# A nanobody against a HicB family antitoxin

The target is a bacterial HicB family antitoxin from a type II toxin-antitoxin system, possibly just one domain of it. All structures and binding effects here are computed estimates that no experiment has tested.

Target sequence: MEGMTYKGFTVRIAVDERDDLFVGRILGLQQIVSFEAKRLEELMPAFQSAIDDYLSDFEACRGLPIP

Starting nanobody: QVQLVESGGGPVEAGGSLRLSCAASGRTSSINSFAWFRQAPGKEREFLSVLRWMSGRTSIADSVKGRFTMSRDPAKITVYLQMNGLKPEDTAVYYCAALNIYLGGKILKPRHFDDWGQGTQVTVSS

Structure prediction before any mutation:
Amino acid sequence: MEGMTYKGFTVRIAVDERDDLFVGRILGLQQIVSFEAKRLEELMPAFQSAIDDYLSDFEACRGLPIP
Amino acid sequence: QVQLVESGGGPVEAGGSLRLSCAASGRTSSINSFAWFRQAPGKEREFLSVLRWMSGRTSIADSVKGRFTMSRDPAKITVYLQMNGLKPEDTAVYYCAALNIYLGGKILKPRHFDDWGQGTQVTVSS
Repeated sequence: MEGMTYKGFTVRIAVDERDDLFVGRILGLQQIVSFEAKRLEELMPAFQSAIDDYLSDFEACRGLPIP
Repeated sequence: QVQLVESGGGPVEAGGSLRLSCAASGRTSSINSFAWFRQAPGKEREFLSVLRWMSGRTSIADSVKGRFTMSRDPAKITVYLQMNGLKPEDTAVYYCAALNIYLGGKILKPRHFDDWGQGTQVTVSS
């Protein structure tokens, strides 16, 4: 159960042991939207940044909404 | 599958400019992002730029910011790398890559990409 929420989105966090980093996947989207962070304290900023970037790209994509 | 073909490389004098092209064909509807990387002899592939296909938004590595610009032509499913102020240390094989998911971040790694071109050589003489 993830405690991180931003703009109505939640996330699933996993550890990528090969590259020694955290990998987040944003839940509730049909498109796969992910982000990475090396340190635990970087998770929330990376999550927020990924959401903000994704929403900005969605707004810029005229005529074809993505999820 | 997706095929990526780079072109536009070649010899160029220091201070010169080149525009590289990467044309995509095949199952291109799944492509979310394109990127440019380069690899100098004996070195790892270095990230240069990523373009989010649907929006056209780009991010570029600090090492080349101000000199390199990434762009696209949606009608041709083609991305470009405009390289200005070229230096001998820019000599490398330049690769185009494509990624089928939205992976957040301004800098991405080679392991993230699903499809790669064969590369085009850029040689900058002093």

Residues are numbered sequentially along each chain, without an antibody numbering scheme. The binder's CDR3 loop lies along a target strand, making backbone hydrogen bonds to Ile32 and Ser34, and also reaches the target's acidic Asp19 and Glu36. CDR2 rests against a target helix at Asp57 and Cys61.

Every mutation is in the binder and is made on the template, the best design so far.

## The helix and the acidic patch

The binder's Ser55, in CDR2, touches and hydrogen-bonds to the target's Asp57. Would the Ser55→Lys variant bind less well than the template?

Prediction: Yes, less well. The model cannot place this variant reliably. Lysine complements aspartate in charge, but may be too long to replace a close serine hydrogen bond.

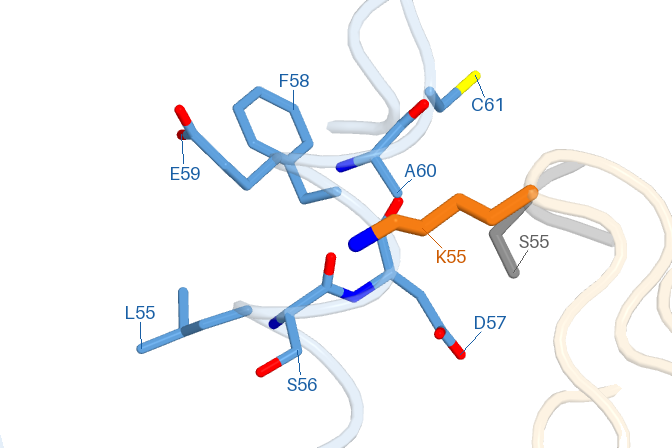
Ser55→Lys laid onto the earlier design's pose near target Asp57, with the old side chain gray, the new one orange and target residues blue. Each close-up shows one of several predicted models, with close polar atoms joined by dashes; only those that persist from model to model count as bonds in the text.

In CDR3, Arg111 lies against the target's Asp19 and forms salt bridges with it and Glu36. Relative to the template, is Arg111→Phe a tighter or a looser binder?

Prediction: Looser. No dependable pose emerges, plausibly because an uncharged ring cannot form those salt bridges.

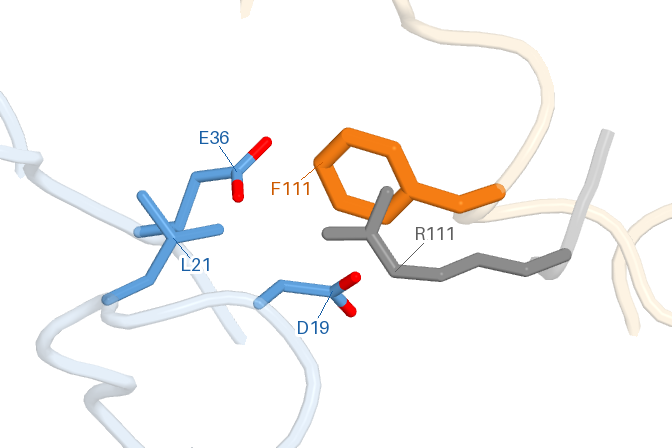
Arg111→Phe with target Asp19, Leu21 and Glu36.

If we swap in Arg111→Ile, putting a branched hydrocarbon by the same acids, does the binder hold on any differently?

Prediction: Yes, it loses hold. Its placement is uncertain, and isoleucine presumably leaves the carboxylates without a partner.

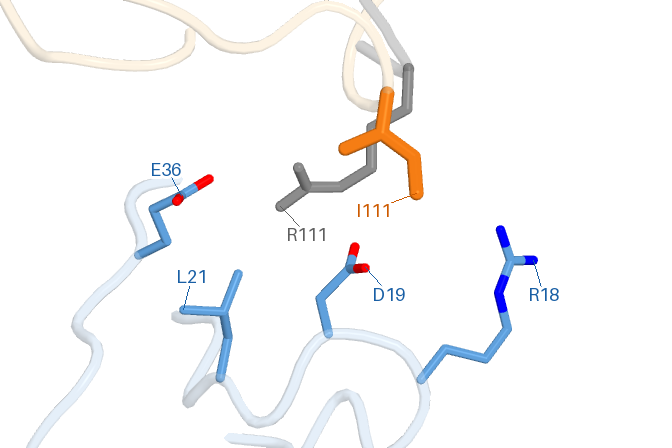
Arg111→Ile with target Arg18, Asp19, Leu21 and Glu36.

Would Arg111→Val, with a still smaller side chain at this acidic patch, bind less well than the template?

Prediction: Yes, less well. The pose is again unresolved, suggesting that reducing bulk does not make up for the missing charge.

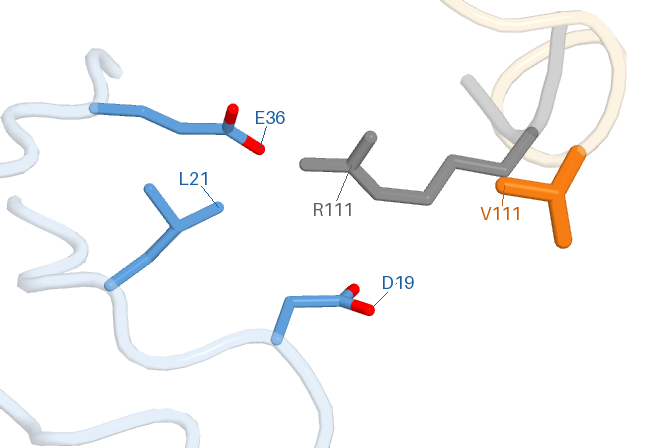
Arg111→Val with target Asp19, Leu21 and Glu36.

## CDR3 along the target strand

The binder's Tyr102 makes backbone hydrogen bonds with the target's Ile32 and Ser34, touches Val33, Tyr54 and Asp57, and hydrogen-bonds to Asp57. Is Tyr102→Arg tighter or looser than the template?

Prediction: Looser. The model finds no trustworthy arrangement. Arginine could pair with Asp57, but probably cannot reproduce the ring's fit between strand and helix.

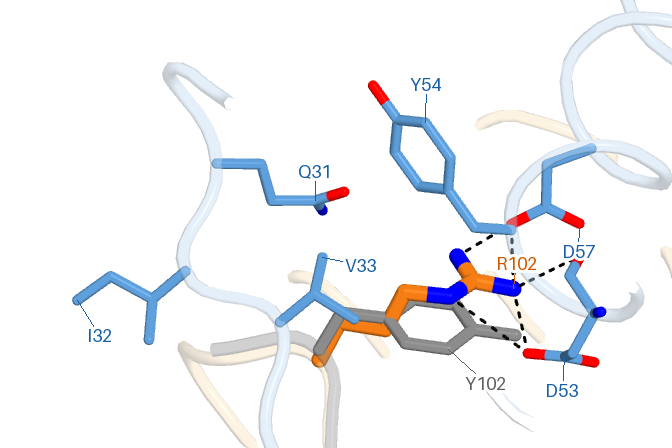
Tyr102→Arg with target Ile32, Val33, Tyr54 and Asp57.

Gly104 in CDR3 meets the target only through backbone hydrogen bonding with Ser34. If we swap in Gly104→Ser, does the binder's grip change?

Prediction: Yes, it holds on much better. Serine keeps the backbone pairing and adds contact with the target's Phe35 and Ala50. It likely fills a small gap and may also stiffen the loop. This variant becomes the template.

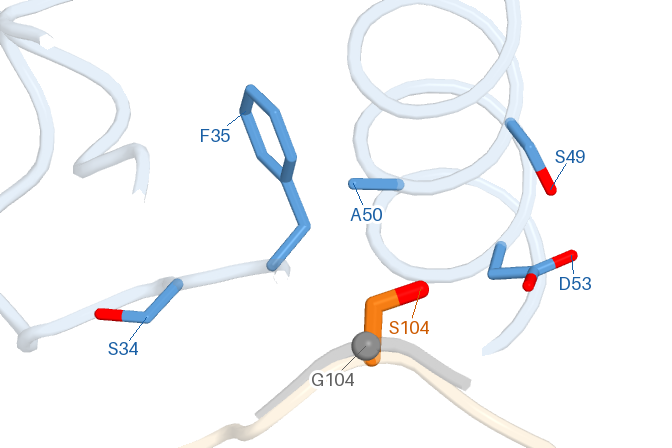
Gly104→Ser with target Ser34, Phe35 and Ala50.

The binder's Arg111 still bridges the target's Asp19 and Glu36. Would Arg111→Lys bind less well than the new template?

Prediction: No, about as well. Lysine keeps the contact and salt bridge with Asp19, though not the bridge to Glu36. A positive charge reaching Asp19 seems sufficient. The template retains arginine.

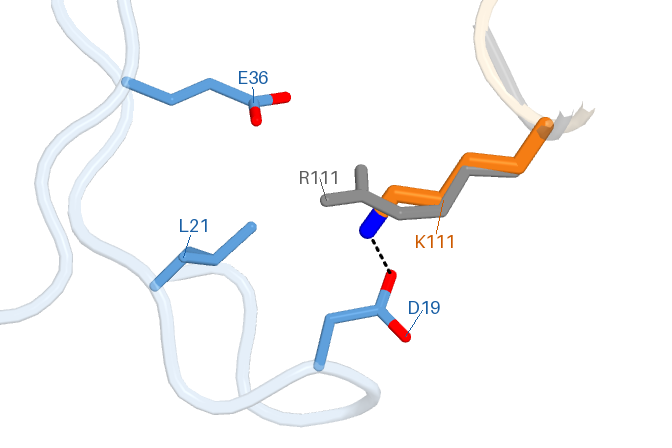
Arg111→Lys with target Asp19, Leu21 and Glu36.

The binder's Leu103 rests on the target strand at Ser34 and Phe35. Relative to the template, is Leu103→Arg tighter or looser?

Prediction: Much looser. No reliable pose is found. Although the target's Glu36 is nearby, a long, charged side chain probably cannot match leucine's close fit.

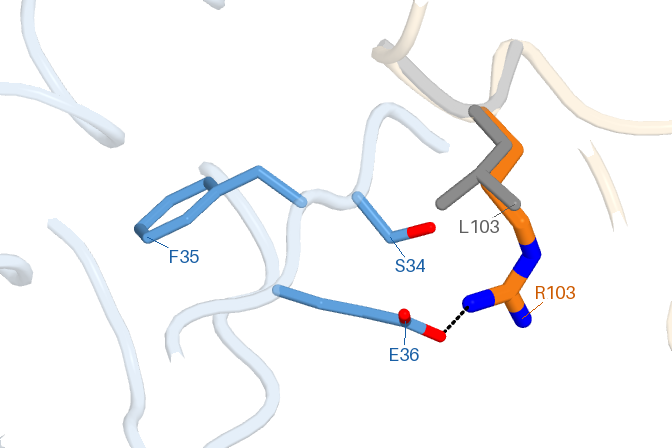
Leu103→Arg with target Ser34, Phe35 and Glu36.

## CDR2 and the middle of CDR3

The binder's Arg57, in CDR2, touches and forms a salt bridge with the target's Asp57, and hydrogen-bonds to its Ser56. If we swap in Arg57→Trp, does the binder hold on differently?

Prediction: Yes, it loses hold. Tryptophan makes no lasting contact with the target, and the binder's His112 no longer nestles against Glu36. Losing the polar link to the helix is the likely cost.

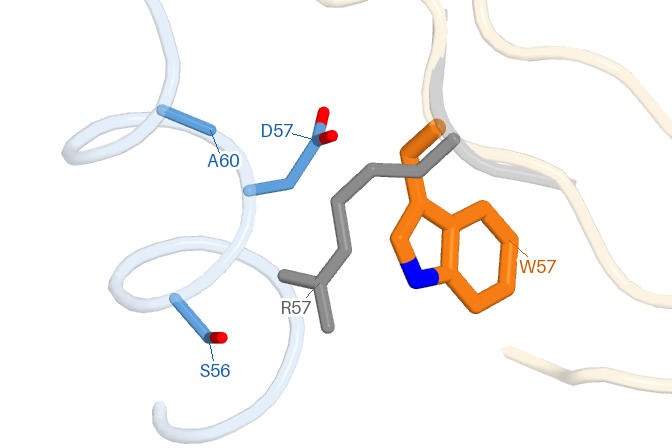
Arg57→Trp with target Ser56, Asp57 and Ala60.

The binder's Ser104 pairs its backbone with the target's Ser34 and touches Phe35 and Ala50. Would Ser104→Arg bind less well than the template?

Prediction: Yes, far less well. The model cannot settle on a pose. A space that accepts glycine and suits serine probably has no room for arginine.

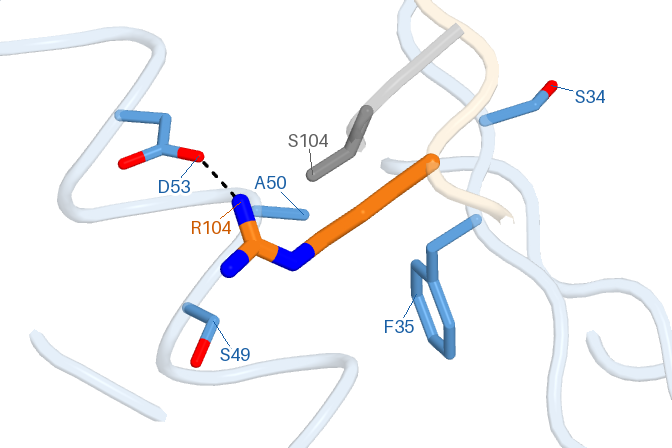
Ser104→Arg with target Ser34, Phe35, Ala50 and Asp53.

Arg52 in CDR2 only grazes the target's Asp57. Is Arg52→Phe a tighter or a looser binder than the template?

Prediction: Much looser, with no dependable placement. So faint a contact does not explain this. Arginine may support the binder's loops or supply useful charge near the acidic helix.

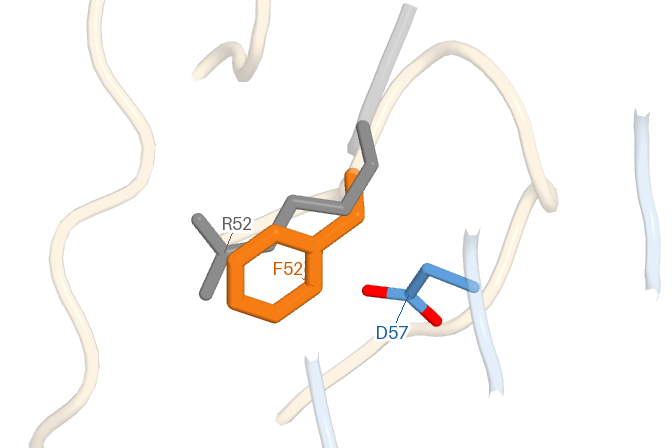
Arg52→Phe with target Asp57.

If we swap in Leu103→Ile, exchanging the side chain against the target's Ser34 and Phe35 for its isomer, does the grip change?

Prediction: Yes, it weakens greatly. Isoleucine just brushes Ser34 and loses Phe35, although the binder's Arg57 gains a hydrogen bond to the backbone of target Asp53. Branching nearer the backbone apparently spoils the fit, so hydrophobicity alone seems insufficient.

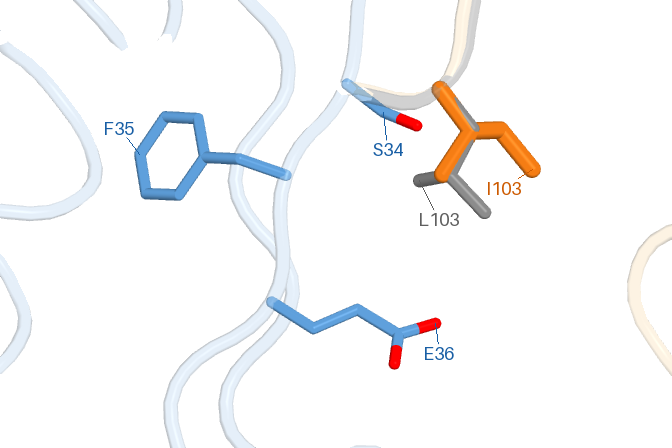
Leu103→Ile with target Ser34, Phe35 and Glu36.

## The C-terminal side of CDR3

Would Arg111→Tyr, offering a ring and a hydroxyl in place of the salt bridges to target Asp19 and Glu36, bind less well than the template?

Prediction: Yes, less well. Tyrosine leans on the target's Arg18 and Asp19 and hydrogen-bonds to Asp19. A neutral hydrogen bond appears to be only a partial substitute for charge pairing.

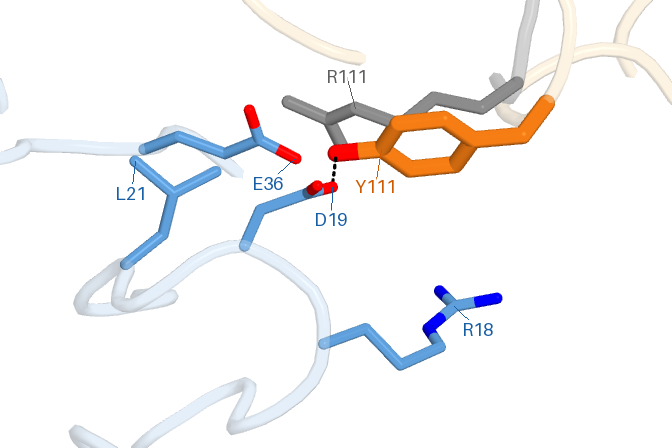
Arg111→Tyr with target Arg18, Asp19 and Glu36.

Arg111→Leu puts an aliphatic side chain beside the same target acids. Relative to the template, is it tighter or looser?

Prediction: Much looser. Leucine keeps no stable contact with the target. Of the replacements tried here, only lysine matches arginine in the predictions, which points to charge as the requirement.

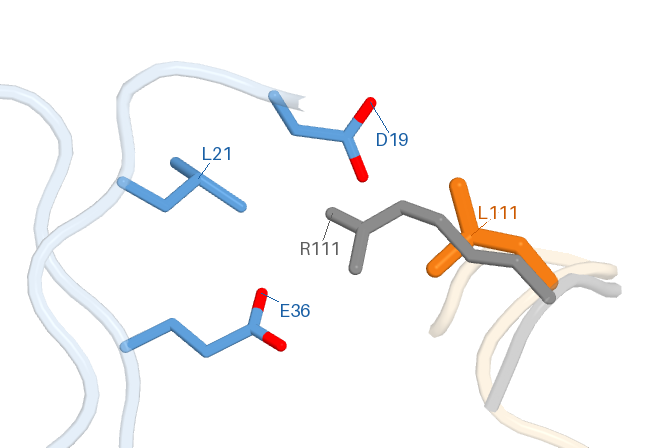
Arg111→Leu with target Asp19, Leu21 and Glu36.

Leu108 in CDR3 has no persistent contact with the target. If we swap in Leu108→Ser, does the binder hold on any differently?

Prediction: Yes, it holds on better. Serine also stays clear of the target, but other contacts shift. The binder's Leu103 now touches Glu36, while its Arg57, Ser104 and His112 lose close packing with Asp57, Phe35 and Glu36, respectively. These changes do not clearly explain the gain; the loop may simply settle differently. This variant becomes the template.

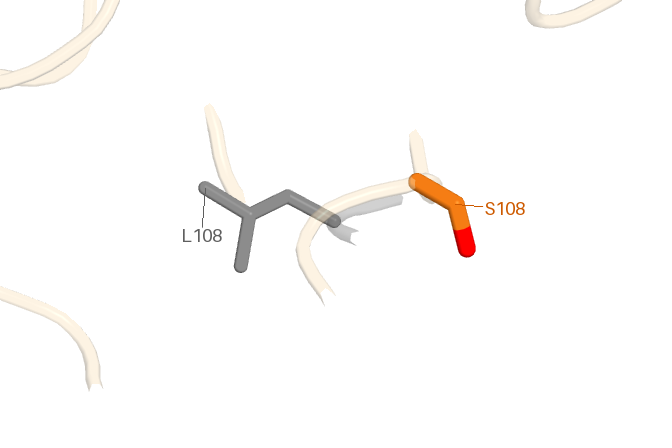
Leu108→Ser, with no target residue close enough to draw.

## CDR1 and the N-terminal side of CDR3

The binder's Asn32, in CDR1, hydrogen-bonds to the target's Gln31. Would Asn32→Glu bind less well than the template?

Prediction: Yes, less well. Glutamate still hydrogen-bonds to Gln31, so the contacts offer no explanation. Added negative charge may be unwelcome against this acidic target.

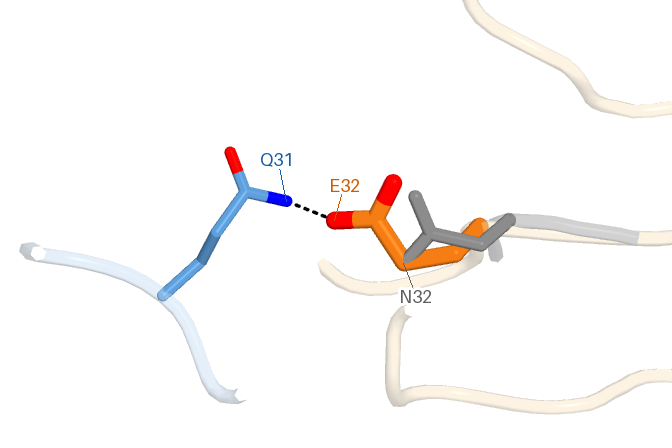
Asn32→Glu with target Gln31.

The binder's neighboring Ser33 makes no regular contact with the target. Is Ser33→Ala tighter or looser than the template?

Prediction: Tighter. Alanine does not engage the target either, so any benefit is presumably indirect, perhaps through packing within the nanobody. This variant becomes the template.

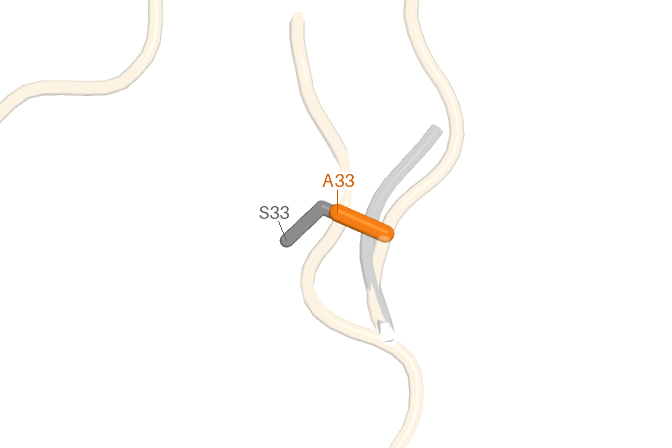
Ser33→Ala, with no target residue close enough to draw.

Ile101 in CDR3 sits against the target's Ile32. If we swap in Ile101→Gly, does the binder's grip change?

Prediction: Yes, it loses much of its hold. Glycine scarcely reaches Ile32, though the binder's Ser104 gains a hydrogen bond to target Asp53. Lost hydrophobic contact and a floppier backbone probably outweigh that bond.

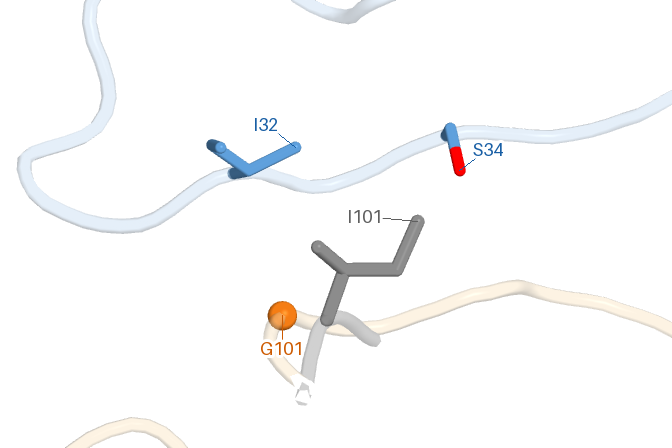
Ile101→Gly with target Ile32 and Ser34.

In this template, the binder's Tyr102 keeps its contacts with the target's Ile32, Val33, Ser34, Tyr54 and Asp57, and also hydrogen-bonds to the backbone of Asp53. Would Tyr102→Arg bind less well in this setting?

Prediction: Yes, far less well. As before, no reliable pose emerges. The mutations adopted since then apparently cannot compensate for losing the tyrosine.

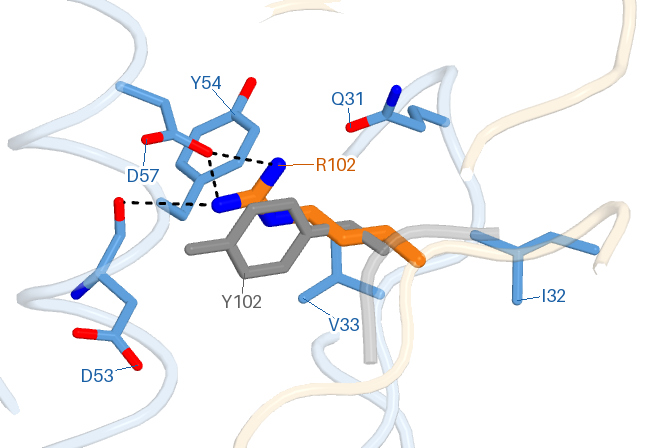
Tyr102→Arg with target Ile32, Val33, Asp53, Tyr54 and Asp57.

## What the target wants

The best design is Ser33→Ala + Gly104→Ser + Leu108→Ser. It is predicted to bind much better than the starting nanobody, with a confidently modelled interface.

Final sequence: QVQLVESGGGPVEAGGSLRLSCAASGRTSSINAFAWFRQAPGKEREFLSVLRWMSGRTSIADSVKGRFTMSRDPAKITVYLQMNGLKPEDTAVYYCAALNIYLSGKISKPRHFDDWGQGTQVTVSS

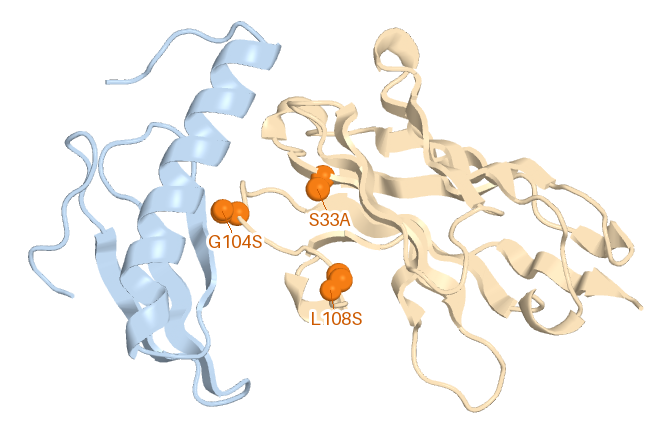
The whole final complex, with the target pale blue, the binder pale orange and side chains that differ from the start as orange spheres.

The predictions favor a CDR3 that pairs its backbone with the target's Ile32 and Ser34 and presents closely fitted side chains. That means hydrophobic Ile101 against target Ile32, aromatic Tyr102 between strand and helix, leucine at 103 against Phe35, and a small serine at 104 beside Ala50.

Around this core, they favor arginine or lysine at binder position 111 for the target's Asp19, and binder Arg57 for the target's Asp57. The binder's Arg52, Ser55 and Asn32 are worth keeping. Its Met54, against the helix, and His112, hydrogen-bonded to Glu36, also contribute contacts but remain unvaried. Away from the target, the models prefer Ala33 and Ser108, so positions without contacts deserve attention too.

The predictions argue against uncharged residues at binder position 111, arginine at 102 through 104, glycine at 101, isoleucine at 103, and the aromatic replacements tried at 52 and 57. Lysine at 55 and glutamate at 32 also fare worse. Although the target is acidic, positive charge appears useful only where the side chain also fits.